Mutating an antibody Fv against a bacterial antibiotic biosynthesis monooxygenase

The starting design is an antibody Fv that sits across helices, a loop and a strand of a bacterial antibiotic biosynthesis monooxygenase. All structures and binding outcomes here are computed predictions, with no experiment behind them.

Target: MSKTAVIAKIVAAPGRRDEAVSVLEKLFSAVSEEPGTEQYILHTDTRDEDTIWMYELYTDDEALAVHSSSETMAIVFGEIGPLLGAAPELIVLEAKRAKATDV

Starting design: VH: QVQLVESGPGRVKPSQTLSLTCTVSGDSISIYGDYLNWIRQPAGKELEWIGRILLGMGPFYNPSLKSRVTISVDRSKNEFSLTLNSVTAADTAVYFCGRHSQSSKEDYWGQGTLVTVSS VL: AIQMTQSPSTLSASVGDRVTITCRASQDINNYLAWYQQKPGKAPKLLIYDASTLYSGVPTRFSGSGSGTEFTLTISSLQPDDFASYYCQQYGVYVTFGRGTKVEIK

Structure prediction before any mutation:
């Protein structure tokens, strides 16, 4: 079965991207204890100073649902909401092939 | 077609926890950019958004309620739920669940369920 | 939090009238605004999203306009089915509804 990948676009309010990054970094301790969350990469956009990109790889759709429903996610998104300038956007993907990781 | 139906107790005593479930039929709960919402409306009053969750991201809650609110998803049952702690009479309302697709802009609401908070 | 100021709160009109309802946002919300219709005892129904895009199946007498902080819902020729309450909704990060406009028969 193919793994589930996510690309998330997170747009900070003007001047608030570094703060938003700091809040999102709190997810990484919880994510490290989620075996179904296989990759979790925080990126800052190189051209749009307000935009953050997440790349995420999950064992399956249920692993994605577990991650989304965690207490840590609720706490972090309660803190990040005031720092955002737009509703987050998600692109959910079926991983078909990868170098250096099993998909 | 796609239907959303709220279920739960119609009456909750003050200081207790209100729990509601939204059952989705006619389609699976989408992992493809759907917001799953809870909204309420006290009798004769305006709509109040409680919160929403986007799978792969996380919940956003109304700041006035966030200390008492949890939204969760059970994809195996095709359901999502609302928990509201420490209720008072001010929490008496009709509660709606909703599903809004980011990509297709489809917008679905349940018919609503009345929850009364009283002794 | 973003506040939505909706006016008027109540509007009396006759069938065939042109009806205009306005919403003002406390800050720039781009075009992230929807309009909903609600009848008593029923869930709201989406009419307009992204400020001006007509939702599938909604009659063309409904139209939306505006961007930034000022938005308008127009019903070009009121029909009997249009007597209802109308709400604007901003949907940036958090969701906020206007207080509603009740459109009543004159």
């Amino acid at each position: 079965m193919s793994k589930t990948a996510v690309i998330a676009k997170i747009v900070a309010a003007p001047g608030r991207r570094d703060e938003a990054v700091s809040v999102l970094e709190k997810l990484f301790s919880a994510v490290s204890e989620e075996p179904g969350t296989e990759q979790y990469i925080l990126h800052t956009d190189t051209r749009d100073e307000d935009t953050i990109w997440m790349y995420e790889l999950y064992t399956d759709d249920e692993a994605l649902a577990v991650h989304s429903s965690s207490e840590t996610m609720a706490i972090v998104f309660g803190e990040i909401g005031p720092l955002l300038g737009a509703a987050p956007e998600l692109i959910v993907l079926e991983a078909k092939r990868a170098k250096a990781t099993d998909v | 077609q796609v239907q959303l139906v709220e279920s739960g107790p119609g009456r909750v005593k003050p200081s207790q926890t209100l729990s509601l479930t939204c059952t989705v039929s006619g389609d699976s709960i989408s992992i493809y950019g759907d917001y799953l919402n809870w909204i309420r409306q006290p009798a004769g009053k305006e709509l109040e958004w409680i919160g929403r969750i986007l799978l792969g991201m996380g919940p956003f809650y109304n700041p006035s309620l966030k200390s008492r609110v949890t939204i969760s998803v059970d994809r195996s049952k095709n359901e999502f739920s609302l928990t509201l702690n420490s209720v008072t009479a001010a929490d008496t309302a009709v509660y709606f669940c909703g599903r809004h697709s980011q990509s297709s802009k489809e917008d679905y609401w349940g018919q609503g369920t009345l929850v009364t908070v009283s002794s | 939090a973003i506040q939505m100021t909706q006016s008027p709160s109540t509007l009396s009109a006759s069938v065939g009238d042109r009806v205009t309802i306005t919403c003002r946002a406390s800050q720039d919300i781009n075009n992230y605004l929807a309009w909903y219709q609600q009848k008593p005892g029923k869930a709201p129904k989406l009419l307009i999203y992204d400020a001006s895009t007509l939702y599938s199946g909604v009659p063309t007498r409904f139209s939306g306009s505006g961007s930034g902080t000022e938005f308008t819902l127009t019903i070009s020729s009121l029909q009997p089915d249009d007597f209802a309450s109308y709400y604007c909704q901003q949907y940036g990060v958090y969701v906020t509804f206007g207080r509603g406009t009740k459109v009543e028969i004159k």

H: and L: mark the antibody's heavy and light chains, and target residues have no prefix. Numbering runs sequentially along each chain rather than by an antibody scheme.

CDR-H2 supplies much of the hydrophobic contact. H:L54 lies against P88 and L90, H:M57 against I10, F77, P88 and L90, H:P59 against A74, and H:F60 against F77 and P88. H:Y35 and H:Q102 hydrogen-bond to the P88 backbone, and the H:G56 backbone bonds to S68. H:I31 touches D61, H:Y32 touches V92, and framework H:R75 forms a salt bridge with E62. In CDR-L3, L:V93 meets G81 and L84, while L:Y94 rests on G81.

1. With L:V93H, predicted affinity falls. The histidine keeps the L84 contact but trades packing on G81 for a hydrogen bond to its backbone. A compact nonpolar side chain may suit this spot better, since a polar group must shed water to bond.

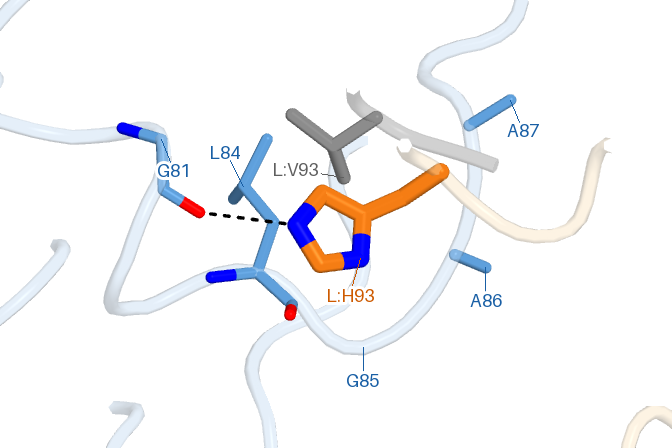
L:V93H near G81 and L84, with the old side chain gray, the new one orange and target residues blue. Only one of the repeated predictions is pictured each time, with dashes for its possible hydrogen bonds; the text follows the consensus of the predictions, so the two can differ.

2. L:Y94G sends computed binding sharply down. The tyrosine lay on G81, and without it the antibody has no reliable placement. A glycine in a target helix leaves backbone exposed, which a broad ring probably covers well.

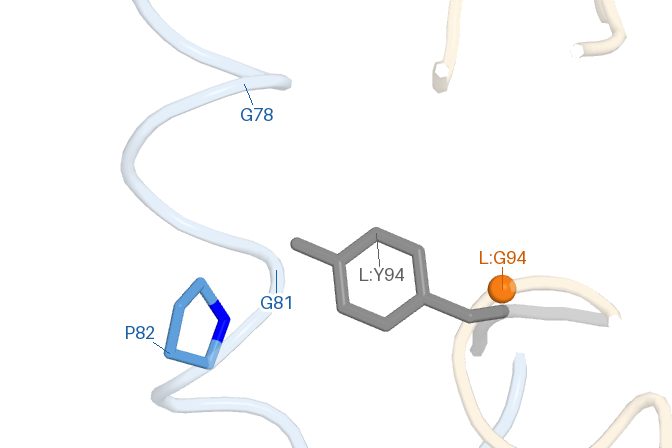
L:Y94G beside G78, G81 and P82.

3. H:Y35A+H:L54R+H:L55F+H:F60L leaves predicted affinity about level. H:A35 loses the hydrogen bond to the P88 backbone, while H:R54 makes one in place of the leucine's packing. H:F55 reaches L64 and A65, H:L60 only grazes F77 and G81, and H:K66 picks up G78. The gains and losses may cancel.

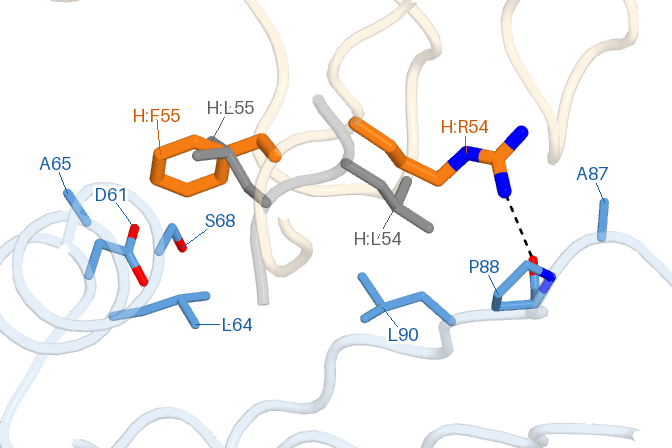
H:L55F and H:L54R with L64, A65, P88 and L90.

4. H:R52W+H:M57I+H:P59W+L:Y94S comes out behind in the prediction. H:W52 gains P88, but H:I57 no longer reaches I10, H:W59 only brushes A74 and F77, and L:S94 lets go of G81. The pose shifts, bringing CDR-L3 onto G85 and A87 while H:F60 loses F77 and L:V93 loses G81. No single mutation can be blamed.

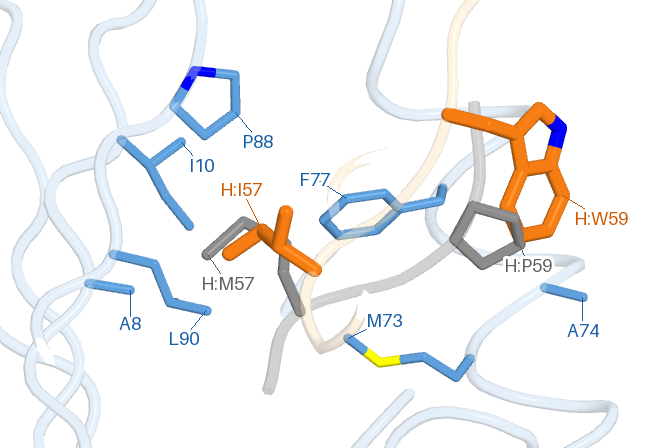
H:M57I and H:P59W with I10, A74, F77 and P88.

5. Computed binding holds steady with H:L55F+H:Q102N+L:G92I+L:Y94V. H:N102 drops the bond to P88, L:V94 leaves G81, and H:F55 hardly meets L90. Meanwhile L:I92 settles on G85 and bonds backbone to backbone with A87, and H:Y32 bonds to the D61 backbone. These additions may offset the missing tyrosine.

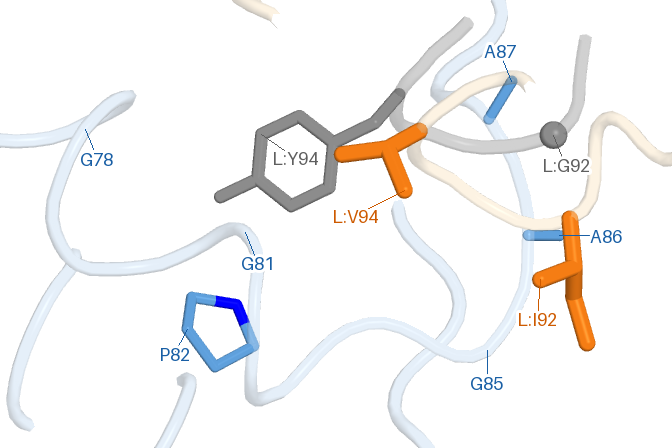
L:G92I and L:Y94V with G81, G85 and A87.

6. H:L54H makes little difference to predicted affinity. The leucine's packing on P88 and L90 dwindles to a light touch on L90, while H:Y32 gains a hydrogen bond to D61. Either that compensates or this packing contributes little.

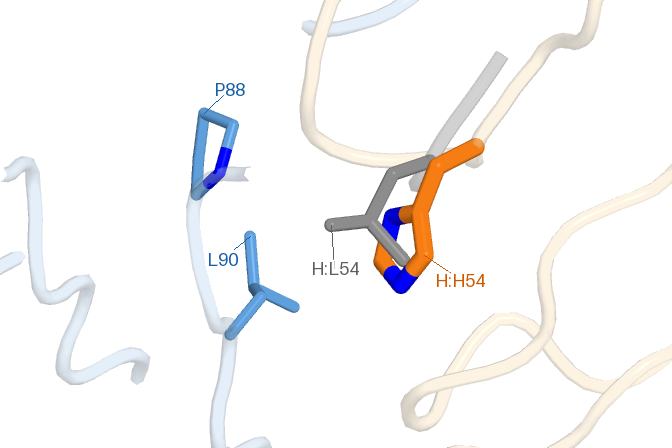
H:L54H next to P88 and L90.

7. Predicted affinity rises with L:G92Q, which enters the working design. The glycine only skimmed A86 and A87, whereas the glutamine lies on G85 and pairs its backbone with that of A87. L:V93 also gains G85. Isoleucine made the same backbone bond in trial 5, so having a side chain here may steady CDR-L3 against the target loop.

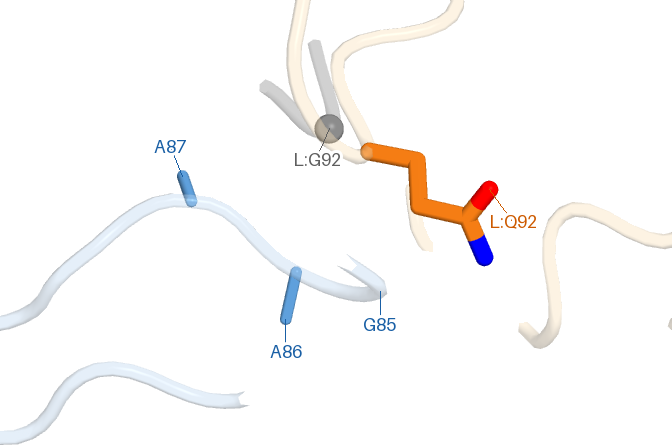
L:G92Q alongside G85, A86 and A87.

8. H:R52L is predicted to impair binding severely. This CDR-H2 arginine only grazes A87, yet the leucine variant finds no dependable pose. So slight a contact does not explain the loss, though the arginine might support the antibody's own loops.

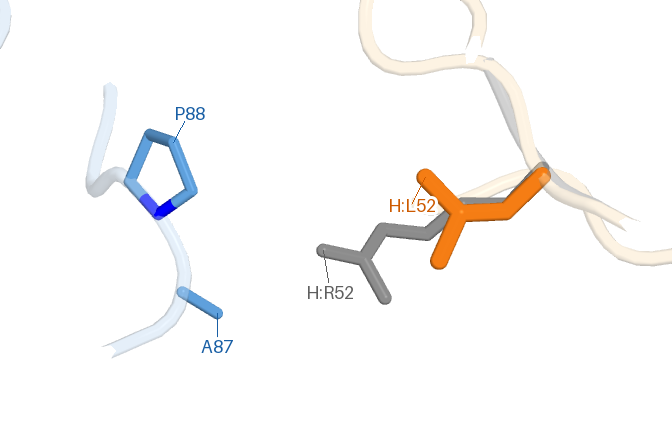
H:R52L laid onto the working design's pose, near A87 and P88.

9. H:S104T comes out about even in the prediction. Neither residue at this CDR-H3 position holds a contact with the target. H:M57 picks up I10, with no evident benefit.

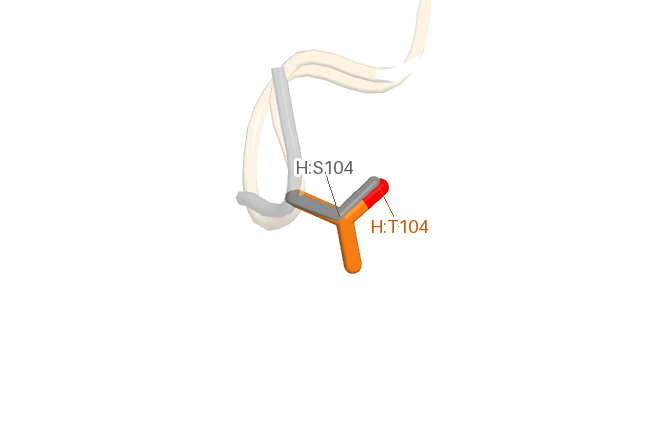
H:S104T, with no target residue close enough to draw.

10. Computed binding drops steeply with H:R52Y+H:L54Y+H:Q102H+L:V93N. Beforehand, H:L54 touches L90, H:Q102 bonds to the P88 and L90 backbones, and L:V93 covers L84, G85 and A86. Afterward the pose is too uncertain to read. Trial 8 makes losing H:R52 a suspect, but the other mutations may contribute.

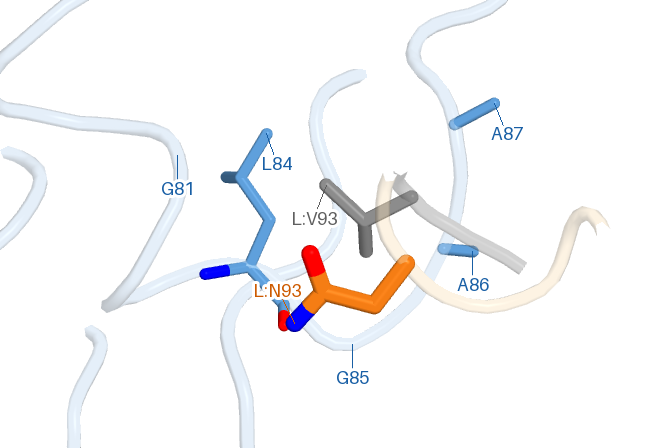
L:V93N laid onto the working design's pose, near L84, G85 and A86.

11. H:S30D is predicted to improve binding and is carried forward. Neither serine nor aspartate at this CDR-H1 position steadily contacts the target. Elsewhere, L:Q92 gains a hydrogen bond to the G85 backbone and H:G56 loses its bond to S68. The effect may be indirect, as these contacts offer no clear cause.

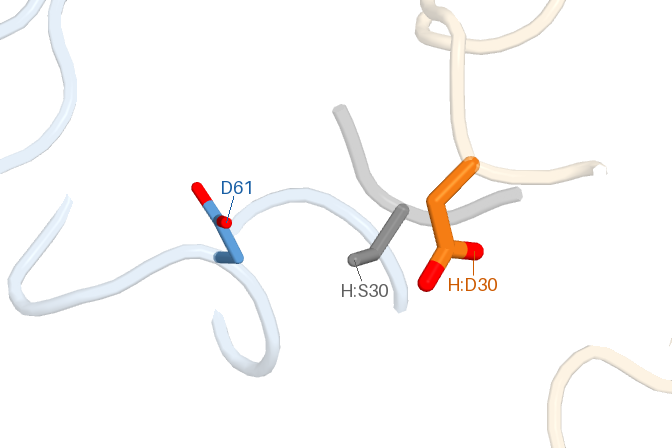
H:S30D and the target's D61.

12. Predicted affinity falls with H:F60Y. The ring keeps L84 and P88 but loses F77. The added hydroxyl probably fits poorly on this hydrophobic patch, where phenylalanine has no polar group to satisfy.

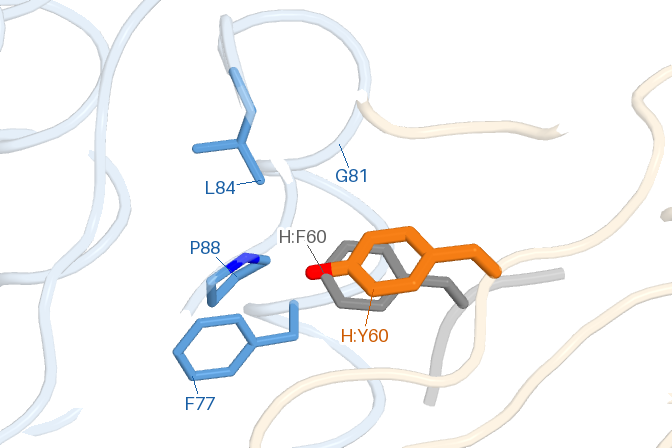
H:F60Y among F77, G81, L84 and P88.

13. H:I31G comes out ahead in the prediction and joins the working design. The isoleucine touched D61 at the start but has no lasting contact by now, and neither does the glycine. Contacts leave the gain unexplained, although extra backbone freedom might help CDR-H1 settle.

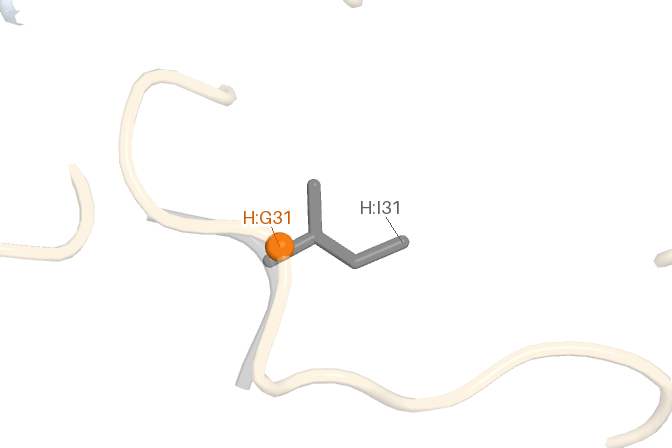
H:I31G, with no target residue within drawing range.

14. H:Q102N leaves computed binding essentially unchanged. The shorter amide gives up the hydrogen bond to P88 and only brushes E89, where the glutamine packed. These CDR-H3 contacts appear dispensable.

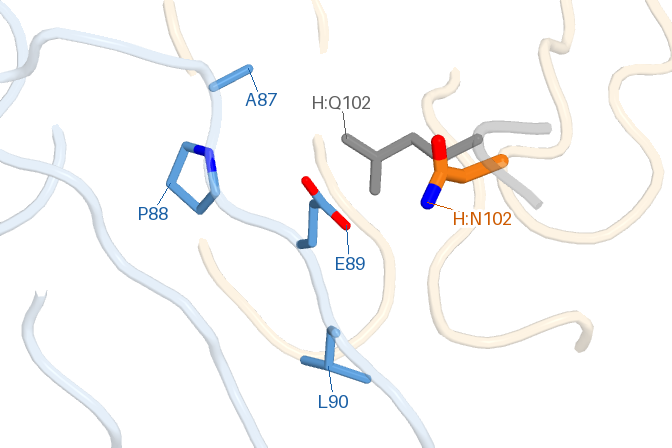
H:Q102N facing P88, E89 and L90.

15. H:G33F+H:R52K+L:Y32F+L:Y94K lands far behind in the prediction. The original heavy-chain residues lightly touch L90 and A87, while L:Y32 and L:Y94 rest on A86 and G81. The variant has no trustworthy pose. Replacing H:R52 or L:Y94 alone has already been costly, so either could be involved.

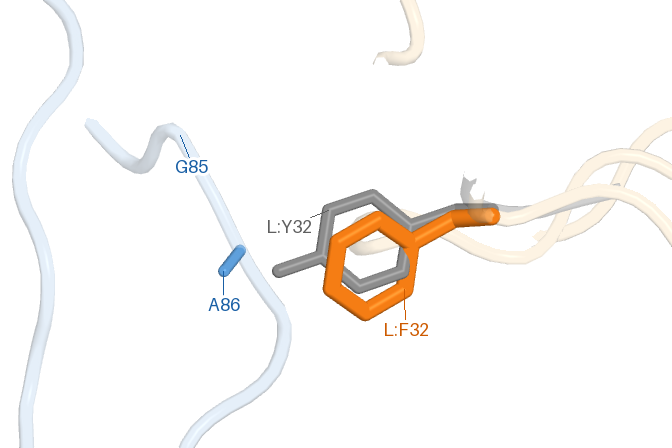
L:Y32F laid onto the working design's pose, beside G85 and A86.

16. Predicted affinity hardly moves with H:Q102H. The histidine holds neither P88 nor E89, while H:R75 gains a salt bridge with D61. As in trial 14, the glutamine's hydrogen bond seems to matter little.

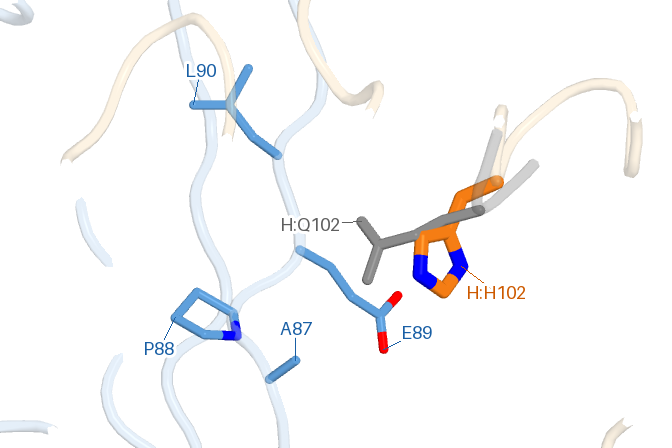
H:Q102H with A87, P88, E89 and L90.

17. Computed binding goes up with H:L55V+H:M57S+H:S103R+H:S104L, and the whole set is kept. H:S57 retains L90 but gives up the methionine's contacts with A8 and F77. H:V55 skims L90 as the leucine did, and both CDR-H3 positions stay free of steady contact. H:L54 gains L90 and H:P59 gains F77, while H:Q102 loses P88 and E89 and L:V93 loses G85. Smaller side chains may let CDR-H2 seat differently, but no mutation can be credited alone.

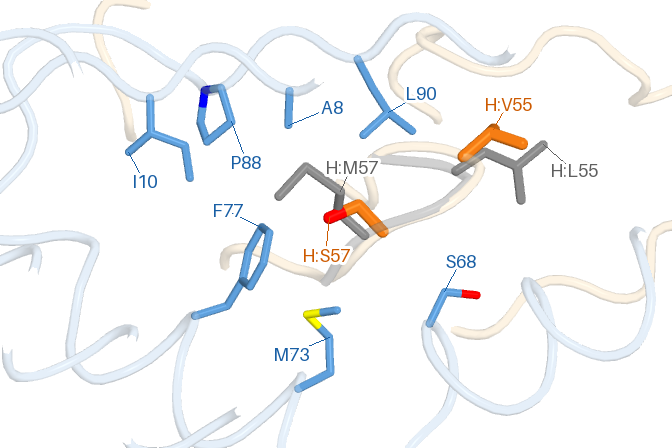
H:M57S and H:L55V with A8, F77, P88 and L90.

18. With L:Y94D, predicted affinity falls a long way. The aspartate leaves G81, as does H:F60, and H:P59 comes off A74 and F77. A short, charged side chain is probably a poor cover for this uncharged surface, and the disturbance extends to the heavy chain.

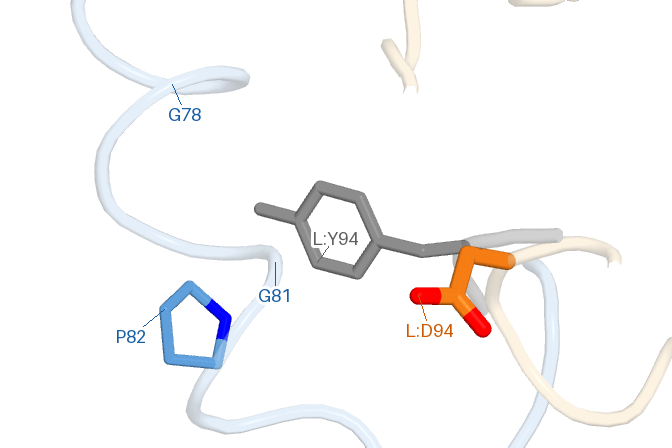
L:Y94D beside G78, G81 and P82.

The best design overall comes from trial 17 and is predicted to bind far better than the start. It carries H:S30D+H:I31G+H:L55V+H:M57S+H:S103R+H:S104L+L:G92Q, and its interface is modelled with confidence.

Final design: VH: QVQLVESGPGRVKPSQTLSLTCTVSGDSIDGYGDYLNWIRQPAGKELEWIGRILVGSGPFYNPSLKSRVTISVDRSKNEFSLTLNSVTAADTAVYFCGRHSQRLKEDYWGQGTLVTVSS VL: AIQMTQSPSTLSASVGDRVTITCRASQDINNYLAWYQQKPGKAPKLLIYDASTLYSGVPTRFSGSGSGTEFTLTISSLQPDDFASYYCQQYQVYVTFGRGTKVEIK

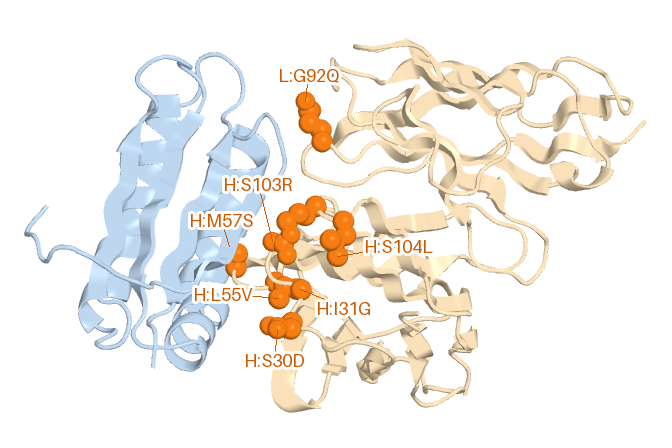
The final complex, with the target pale blue, the antibody pale orange and side chains that differ from the start as orange spheres.

The predictions favor a binder that covers the nonpolar surface around F77, G81, L84 and P88 and hydrogen-bonds to the target loop's backbone. That means phenylalanine at H:60, a compact valine at L:93, a tyrosine ring at L:94 over G81, and glutamine rather than glycine at L:92, against G85 and A87. H:Y32, H:Y35, H:L54, H:S57, H:P59 and L:Y32 complete the interface. The predictions also favor keeping H:R52 and using H:D30 and H:G31, despite their scant contact, and favor smaller residues at H:55 and H:57 when combined with H:R103 and H:L104.

H:102 tolerates asparagine or histidine, and H:54 tolerates histidine. The changes to avoid, on these predictions, are replacing H:R52, adding a hydroxyl to H:F60, placing histidine at L:93, and swapping L:Y94 for glycine or a charged residue such as aspartate.